Interviewer: The target is bacterial riboflavin synthase: MFTGLIEQVGTIERIERREDGLGIRIRCALHPYKLGESIAVNGTCLTVKSFDEQQFEADASLETIDKTNLDSLEEGDRVHLERALALGDRLGGHMVTGHVDGVGSLIGRTPQGDYIRATFEVPRPLAPFLAPKGSISVNGVSLTVNTVAGTRFDVMLVPYTLDETTFGEMAEGAKVNLEVDILAKYVASLMGKPGVDAPEG

The starting nanobody, numbered sequentially, is: QVQLQESGGGLVQAGGSLRLSCAASGITIGSSPVAWYRQTPGKQRERIAIINLRGRIKYVDSVKGRFTISRDDAKNTMYLQMNSLIPEDTAVYYCNLYDPYYRGGGDFWGRGTQVTVSS

The two are predicted to dock like this:
């Protein structure tokens, strides 16, 4: 379980592509607590295989590669990192599972003072889960949805987010991992069941 | 209502020191990221110092070794100690608090305080 408040931007140091998945070495100052611990990499929950003071290694399955932007990563790329919540940690942002729902893209960036309005395109099946003022994880960063139009939503990226994540340097066309709010999934599931009245408004 | 109020700006001679303070009201700083920005006329605001979400302190190169960011949780106040000031440090200085626990993500700014370094 994660929060979408990333701890560090790491750098892809090495990628090993295999028939059964992907091996990734990530340079960072983040210290996993133990082997087998989960770390979110661009919002994708991966299990730590090895680590030291300067890096960790993790594997991604073929299924994970298929559902995320991890297969598009190259050595030198920067990624968002968050360790899994420990007992007693504060839940900032929103509940983030680390199970990516799909891959979207950054399609627009409009400066507004020190802020940037960023527009993202989502896969059509994810569009019903978007809500104005709702939460979404984008590459593992918890963002507040501003407006929704069809398969598109925008967010306002504040200076902290621009400076402490890769969003400050992200180019239009970039692929992003999306995880919709788990609360939206539960609401949609309940509204589709016989005998459950949908909320008005 | 959340408010950030800077104080401690003013005129100082090159080589001098100033300590900027920023008191928060309506919100507890706690472990939230705190930062100092500065802006000269005609330029975008520049972040010069931050204590980030993990408590790590970062500075831009132009102030590293001369400026120190800190905070006092008991006083709900953040600080910028500015030593060895040079005329290029002349700017309006703003404090910033980013509260990830505030509903919808809280990005709060002070009104700014002028620092003028004379040669």
């Amino acid at each position: 379980m994660f929060t979408g408040l990333i701890e560090q931007v790491g750098t892809i140091e090495r990628i090993e592509r295999r028939e059964d998945g992907l091996g990734i070495r990530i340079r960072c100052a983040l210290h996993p607590y133990k082997l087998g611990e989960s770390i979110a990499v661009n919002g994708t929950c991966l299990t730590v295989k090895s680590f030291d003071e300067q890096q960790f290694e993790a594997d991604a399955s073929l299924e994970t590669i298929d559902k995320t932007n991890l297969d598009s990563l190259e050595e030198g790329d920067r990624v968002h990192l968050e360790r899994a919540l420990a007992l007693g940690d504060r839940l900032g942002g929103h509940m983030v599972t680390g199970h990516v729902d799909g891959v979207g893209s950054l399609i627009g960036r409009t400066p507004q003072g020190d802020y940037i309005r960023a527009t993202f395109e989502v896969p059509r099946p994810l569009a019903p889960f978007l809500a104005p003022k709702g939460s979404i994880s984008v590459n593992g960063v918890s963002l507040t949805v501003n407006t929704v139009a069809g398969t598109r939503f925008d967010v306002m990226l504040v200076p902290y987010t621009l400076d402490e994540t890769t969003f400050g340097e992200m180019a239009e066309g970039a692929k992003v991992n999306l995880e919709v709010d788990i609360l939206a999934k539960y609401v949609a599931s309940l509204m589709g069941k016989p005998g459950v009245d949908a909320p008005e408004g | 209502q959340v408010q950030l109020q800077e104080s401690g700006g003013g005129l100082v001679q090159a080589g001098g020191s100033l300590r900027l303070s920023c008191a928060a009201s309506g919100i507890t700083i706690g472990s939230s990221p705190v930062a100092w920005y500065r802006q000269t006329p005609g330029k975008q605001r520049e972040r010069i110092a931050i204590i980030n979400l993990r408590g790590r302190i970062k500075y831009v190169d132009s102030v590293k070794g001369r400026f120190t960011i800190s905070r006092d949780d008991a006083k709900n106040t953040m600080y910028l100690q500015m030593n060895s000031l040079i005329p290029e440090d002349t700017a309006v200085y703003y404090c910033n608090l980013y509260d990830p626990y505030y509903r919808g993500g809280g990005d709060f700014w002070g009104r700014g305080t002028q620092v003028t370094v004379s040669s």

Designer: All structures and binding outcomes here are computed, not measured.

Interviewer: Is the L53D variant worse at binding than the starting design, our reference?

Designer: No, it is predicted to be equivalent. The binder's Leu53, in CDR2, rests against target Leu5 and makes a backbone hydrogen bond to target Tyr160. Aspartate loses that bond and only grazes Leu5, so these contacts seem dispensable. Leucine stays.

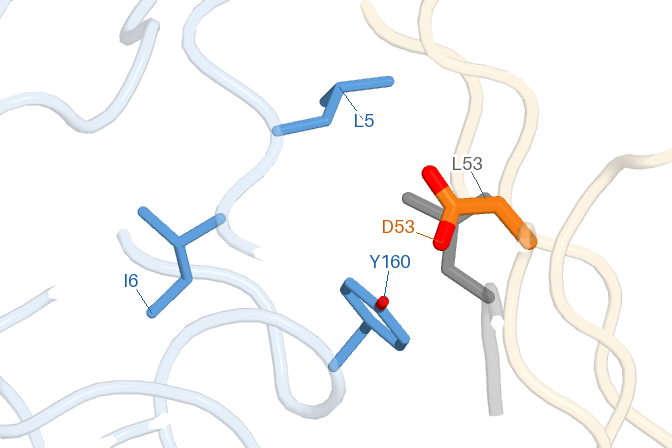
L53D beside target Leu5, Ile6 and Tyr160, with the old side chain gray, the new one orange and target residues blue. In every panel, a dashed line is a polar contact in that particular model; a bond that most other predictions lack is treated as absent in the text.

Interviewer: Any binding penalty from N52Y, Y98F and D107R together?

Designer: Yes, a large predicted penalty. In the reference, CDR2's Asn52 brushes target Tyr160 and Glu164. In CDR3, Tyr98 lies against target Val158 and Tyr160, while Asp107 touches Val158 and hydrogen-bonds to target Tyr115. The variant has no reliable pose, and I can't separate the effects of added bulk, a missing hydroxyl and a reversed charge.

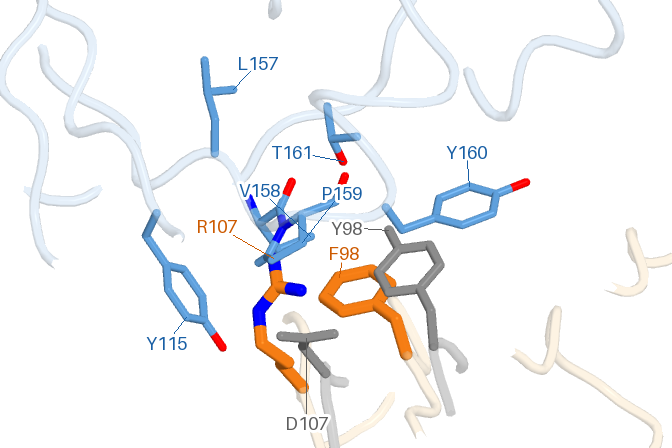
D107R and Y98F overlaid on the reference pose, near target Tyr115, Val158 and Tyr160.

Interviewer: How do P33I, Y101Q and D107I affect recognition of the target?

Designer: Predicted recognition suffers badly. Pro33 in CDR1 normally meets target Tyr160, and Tyr101 in CDR3 leans on target Arg90 and Gly92. With both replaced and Asp107's hydrogen-bonding group gone, the binder finds no convincing placement. Any of the three could be responsible.

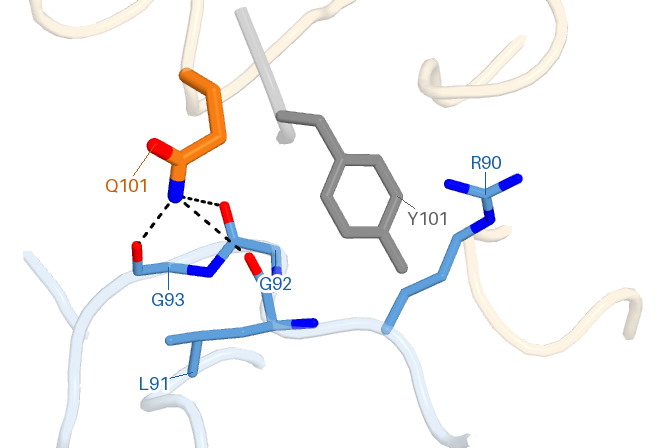
Y101Q near target Arg90, Leu91 and Gly92.

Interviewer: Would you keep the L53M variant or drop it?

Designer: Either way; predicted binding doesn't shift. Flexible, nonpolar methionine preserves the contact with target Leu5 and the backbone bond to Tyr160, and also settles against Tyr160. That extra contact brings no evident benefit, so the reference stands.

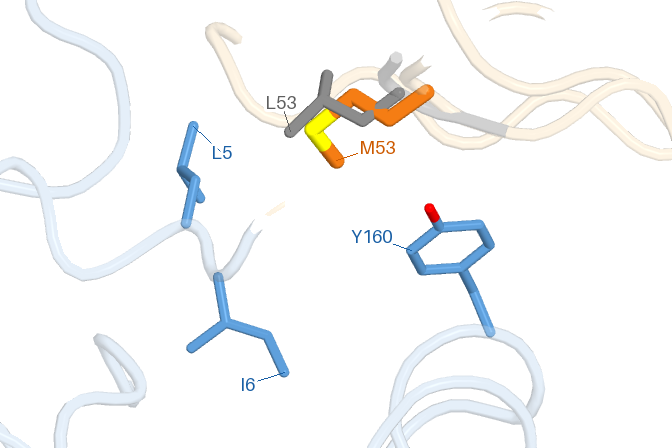
L53M beside target Leu5, Ile6 and Tyr160.

Interviewer: Should the L53Y variant bind worse than the reference?

Designer: No, I expect about the same. Tyrosine still touches target Leu5, and trades the bond to Tyr160 for one to the backbone of target Arg90. Position 53 apparently tolerates acidic, aliphatic and aromatic side chains. We stay with leucine.

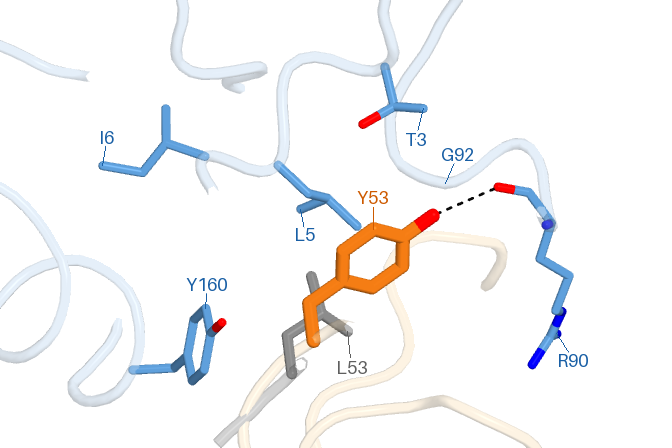
L53Y among target Leu5, Arg90 and Tyr160.

Interviewer: Is combining L53T, R54L and D107G an upgrade for binding?

Designer: No, it's a steep predicted downgrade, with no dependable pose. Arg54 in CDR2 forms a salt bridge with target Glu7, which leucine cannot do. Glycine also removes the side chain that meets target Tyr115 and Val158. Given the tolerance at 53, I suspect those two substitutions, though neither is isolated.

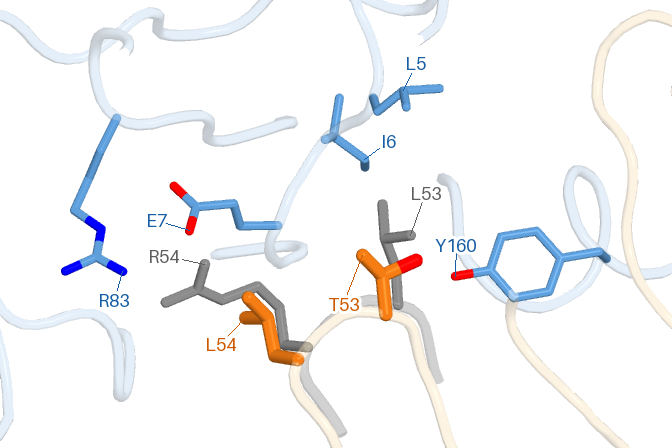
R54L and L53T overlaid on the reference pose, near target Leu5, Glu7 and Tyr160.

Interviewer: Is D107V alone worse at binding than the reference?

Designer: No, it comes out equivalent in the predictions. Valine gives up the hydrogen bond to target Tyr115 but stays against nonpolar Val158. Losing that bond therefore seems insufficient to explain the earlier setbacks. Asp107 remains.

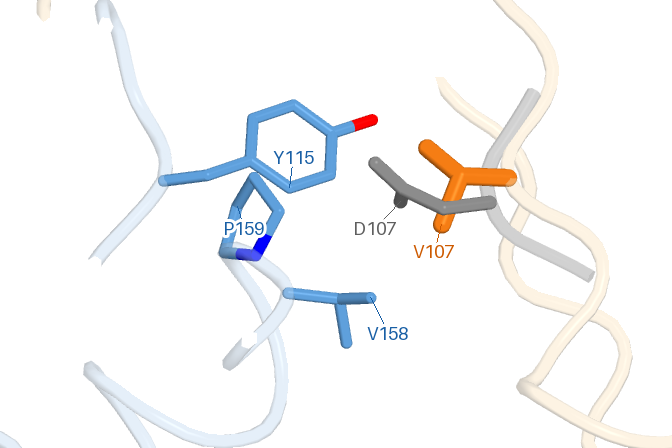
D107V beside target Tyr115, Val158 and Pro159.

Interviewer: Any binding penalty from L53E, Y98T and Y101F?

Designer: Yes, a penalty is predicted, and the pose becomes uncertain. Position 53 has already accepted an acid, and phenylalanine keeps the ring at 101. Threonine, however, removes the ring that covers target Val158 and Tyr160. That is a plausible cause, but unproven.

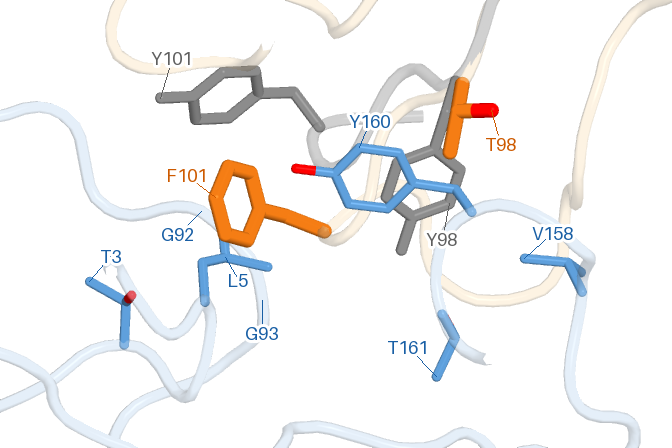
Y101F and Y98T overlaid on the reference pose, near target Gly92, Val158 and Tyr160.

Interviewer: Could you help me understand the effect of P33L on recognition?

Designer: Modelled recognition suffers severely. Compact proline fits against target Tyr160, whereas leucine leaves no trustworthy pose. I infer there is little room here, which could also explain the earlier variant containing P33I.

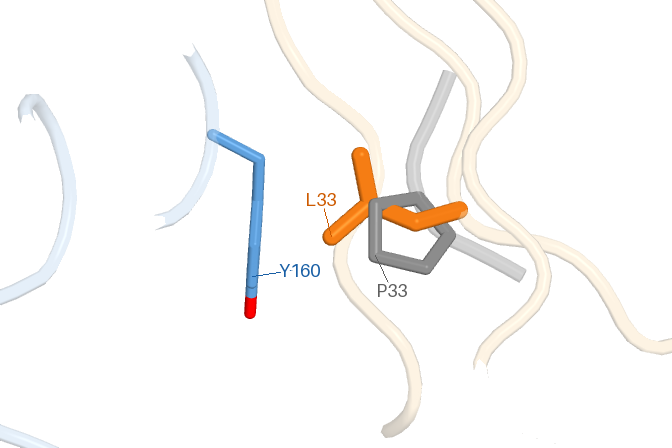
P33L beside target Tyr160.

Interviewer: Would you keep or drop the variant with N52Q, Y101A and G105L?

Designer: Keep it; predicted binding improves, making it the new reference. Gln52 reaches further than asparagine, lying against target Glu164 and hydrogen-bonding to it. Ala101 gives up the ring's contacts but forms a backbone-to-backbone bond with target Gly92, which the binder's Pro100 now touches too. In CDR3, Leu105 meets nonpolar target Met156, where glycine made no steady contact. Leu53 loses its bond to Tyr160. No single substitution can claim the gain.

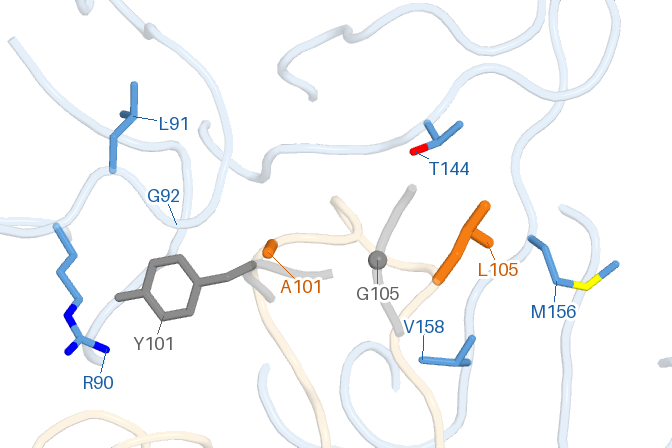
Y101A and G105L near target Arg90, Gly92 and Met156.

Interviewer: Should P33A bind worse than this reference?

Designer: No, it should bind better, according to the predictions. Alanine still touches target Tyr160. The binder's Leu53 now lies against Tyr160 and regains its backbone bond, while Arg54 bonds to the backbone of target Leu5, although framework Trp109 loses a hydrogen bond to target Tyr115. A smaller residue may let CDR2 settle more snugly. This becomes the reference.

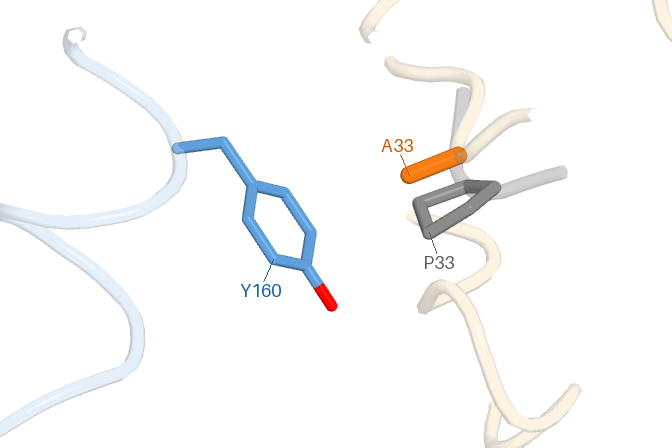
P33A beside target Tyr160.

Interviewer: Is L105D an upgrade for binding?

Designer: No, it's a predicted downgrade. The binder's Leu105 now covers target Tyr115, Met156 and Val158, and aspartate retains only Tyr115. A short, charged side chain probably suits this greasy patch poorly, and a new backbone bond from binder Gly30 to target Arg90 doesn't compensate.

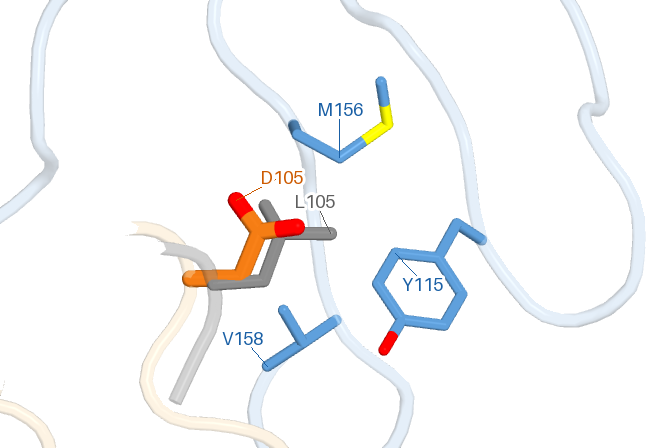
L105D beside target Tyr115, Met156 and Val158.

Interviewer: Is the variant with I50E, L53F and L105M worse at binding?

Designer: Yes, it is predicted to be worse. Met105 keeps all three of leucine's contacts, and Phe53 still touches target Leu5 and Tyr160, though without the backbone bond. But CDR2's Ile50, which rested on Tyr160, becomes a negative charge near target Glu164, and binder Gln52 stops nestling against that glutamate. Repulsion is my likeliest explanation, though other contacts shift too.

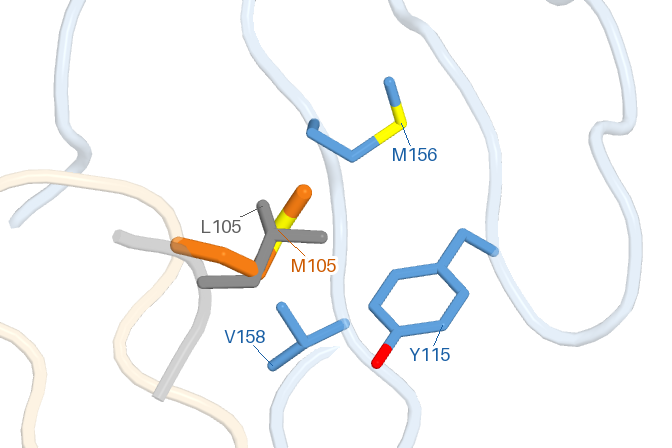
L105M beside target Tyr115, Met156 and Val158.

Interviewer: Any binding penalty from I50L?

Designer: None; it's a predicted bonus, and our new reference. Leucine keeps the contact with target Tyr160 and also reaches Glu164, perhaps because it branches further from the backbone. Binder Arg54 gains contact with target Leu5. The improvement comes despite looser contact between Gln52 and target Glu164, Leu53 and target Leu5, and Leu105 and target Val158.

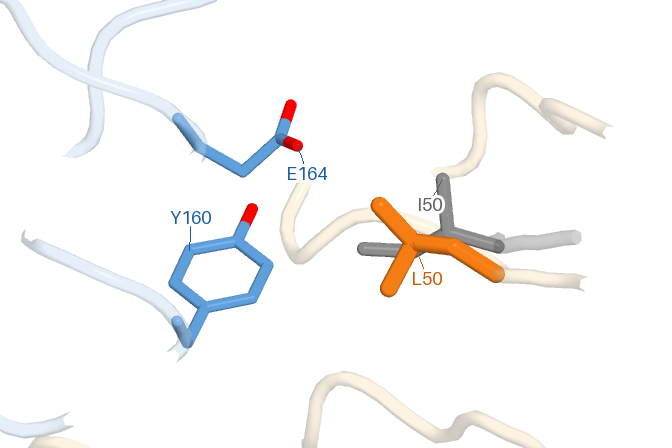
I50L beside target Tyr160 and Glu164.

Interviewer: What does Y98H do to recognition?

Designer: Recognition is expected to suffer. Histidine touches target Val158 and Tyr160 just as tyrosine does. Elsewhere, binder Leu105 regains Val158 and Arg54 slips off target Leu5. The contacts don't clearly explain the result, but a smaller, more polar ring may cover this surface less well.

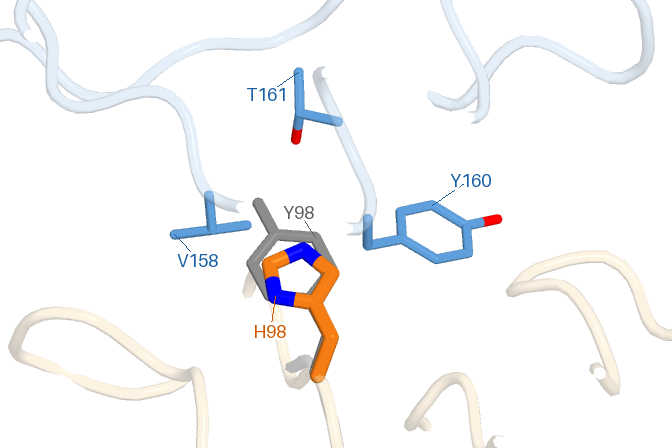
Y98H beside target Val158, Tyr160 and Thr161.

Interviewer: Would you keep K58T or drop it?

Designer: Drop it; predicted binding suffers. Lys58 in CDR2 forms a salt bridge with target Glu164, while short, neutral threonine makes no lasting contact. Reach and positive charge appear to matter here.

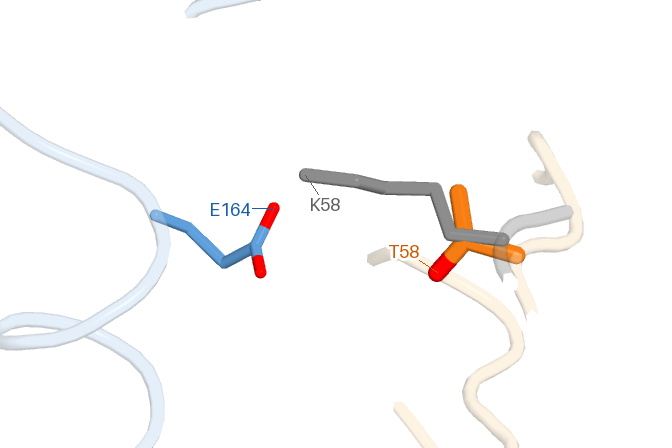
K58T near target Glu164.

Interviewer: Should the A101G variant bind worse than the reference?

Designer: No, it is modelled as about the same. The binder's Ala101 by now only skims target Gly92, and glycine has no persistent contact, so there seems little to lose. Alanine stays.

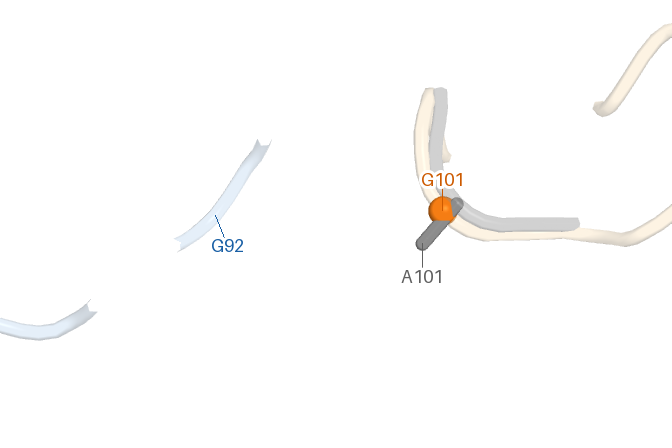
A101G near target Gly92.

Interviewer: Is combining A33Y, L53I and Y98F an upgrade for binding?

Designer: No, it's a large predicted downgrade. Phe98 retains target Val158 and Tyr160. Tyr33 touches Tyr160 and extends to target Leu5, while Ile53 leaves Tyr160 for Leu5 and target Arg90. Despite some new hydrogen bonds, the polar network frays: framework Arg47 loses its salt bridge to target Asp163, Gln52 loses its bond to Glu164, and Arg54 loses its bond to Leu5 and approaches the like-charged target Arg83. Crowding at 33 would fit the P33L result, but it isn't isolated here.

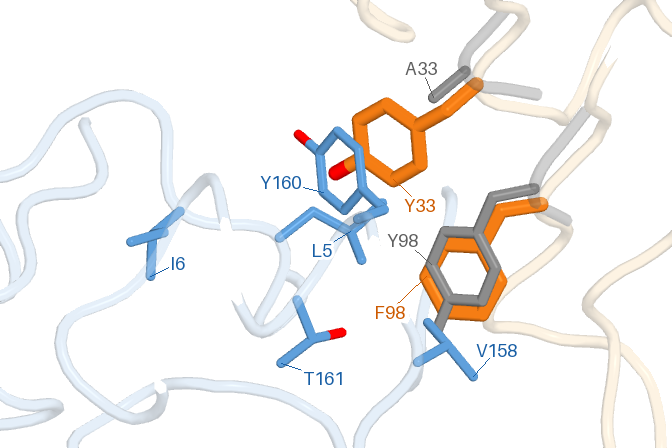
Y98F and A33Y near target Leu5, Val158 and Tyr160.

Interviewer: Which design comes out best overall?

Designer: The one carrying P33A, I50L, N52Q, Y101A and G105L. It is predicted to bind far better than the starting design, with a confidently modelled interface.

Its sequence is: QVQLQESGGGLVQAGGSLRLSCAASGITIGSSAVAWYRQTPGKQRERIALIQLRGRIKYVDSVKGRFTISRDDAKNTMYLQMNSLIPEDTAVYYCNLYDPAYRGLGDFWGRGTQVTVSS

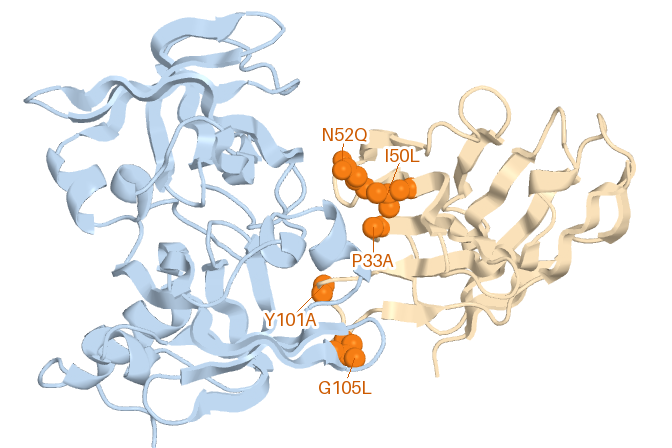
The final complex, with the target pale blue, the binder pale orange and side chains that differ from the start as orange spheres.

Interviewer: What does this target want from a binder?

Designer: The predictions favor a close, largely nonpolar fit around target Tyr160: a small residue at binder position 33, leucine at 50 and tyrosine at 98. They also favor a hydrophobic side chain at 105, against target Tyr115 and Met156.

The target's acids are met by positive or hydrogen-bonding partners. Binder Lys58 and Gln52 engage Glu164, Arg47 bridges Asp163 and Glu164, and Arg54 bridges Glu7 and Glu82, though only Lys58 is tested alone. Position 53 looks permissive, 101 manages without a side chain, and 107 accepts valine.

The predictions argue against bulk at 33, histidine at 98, aspartate at 105, losing the lysine at 58 and, less certainly, an acid at 50 beside the target's Glu164.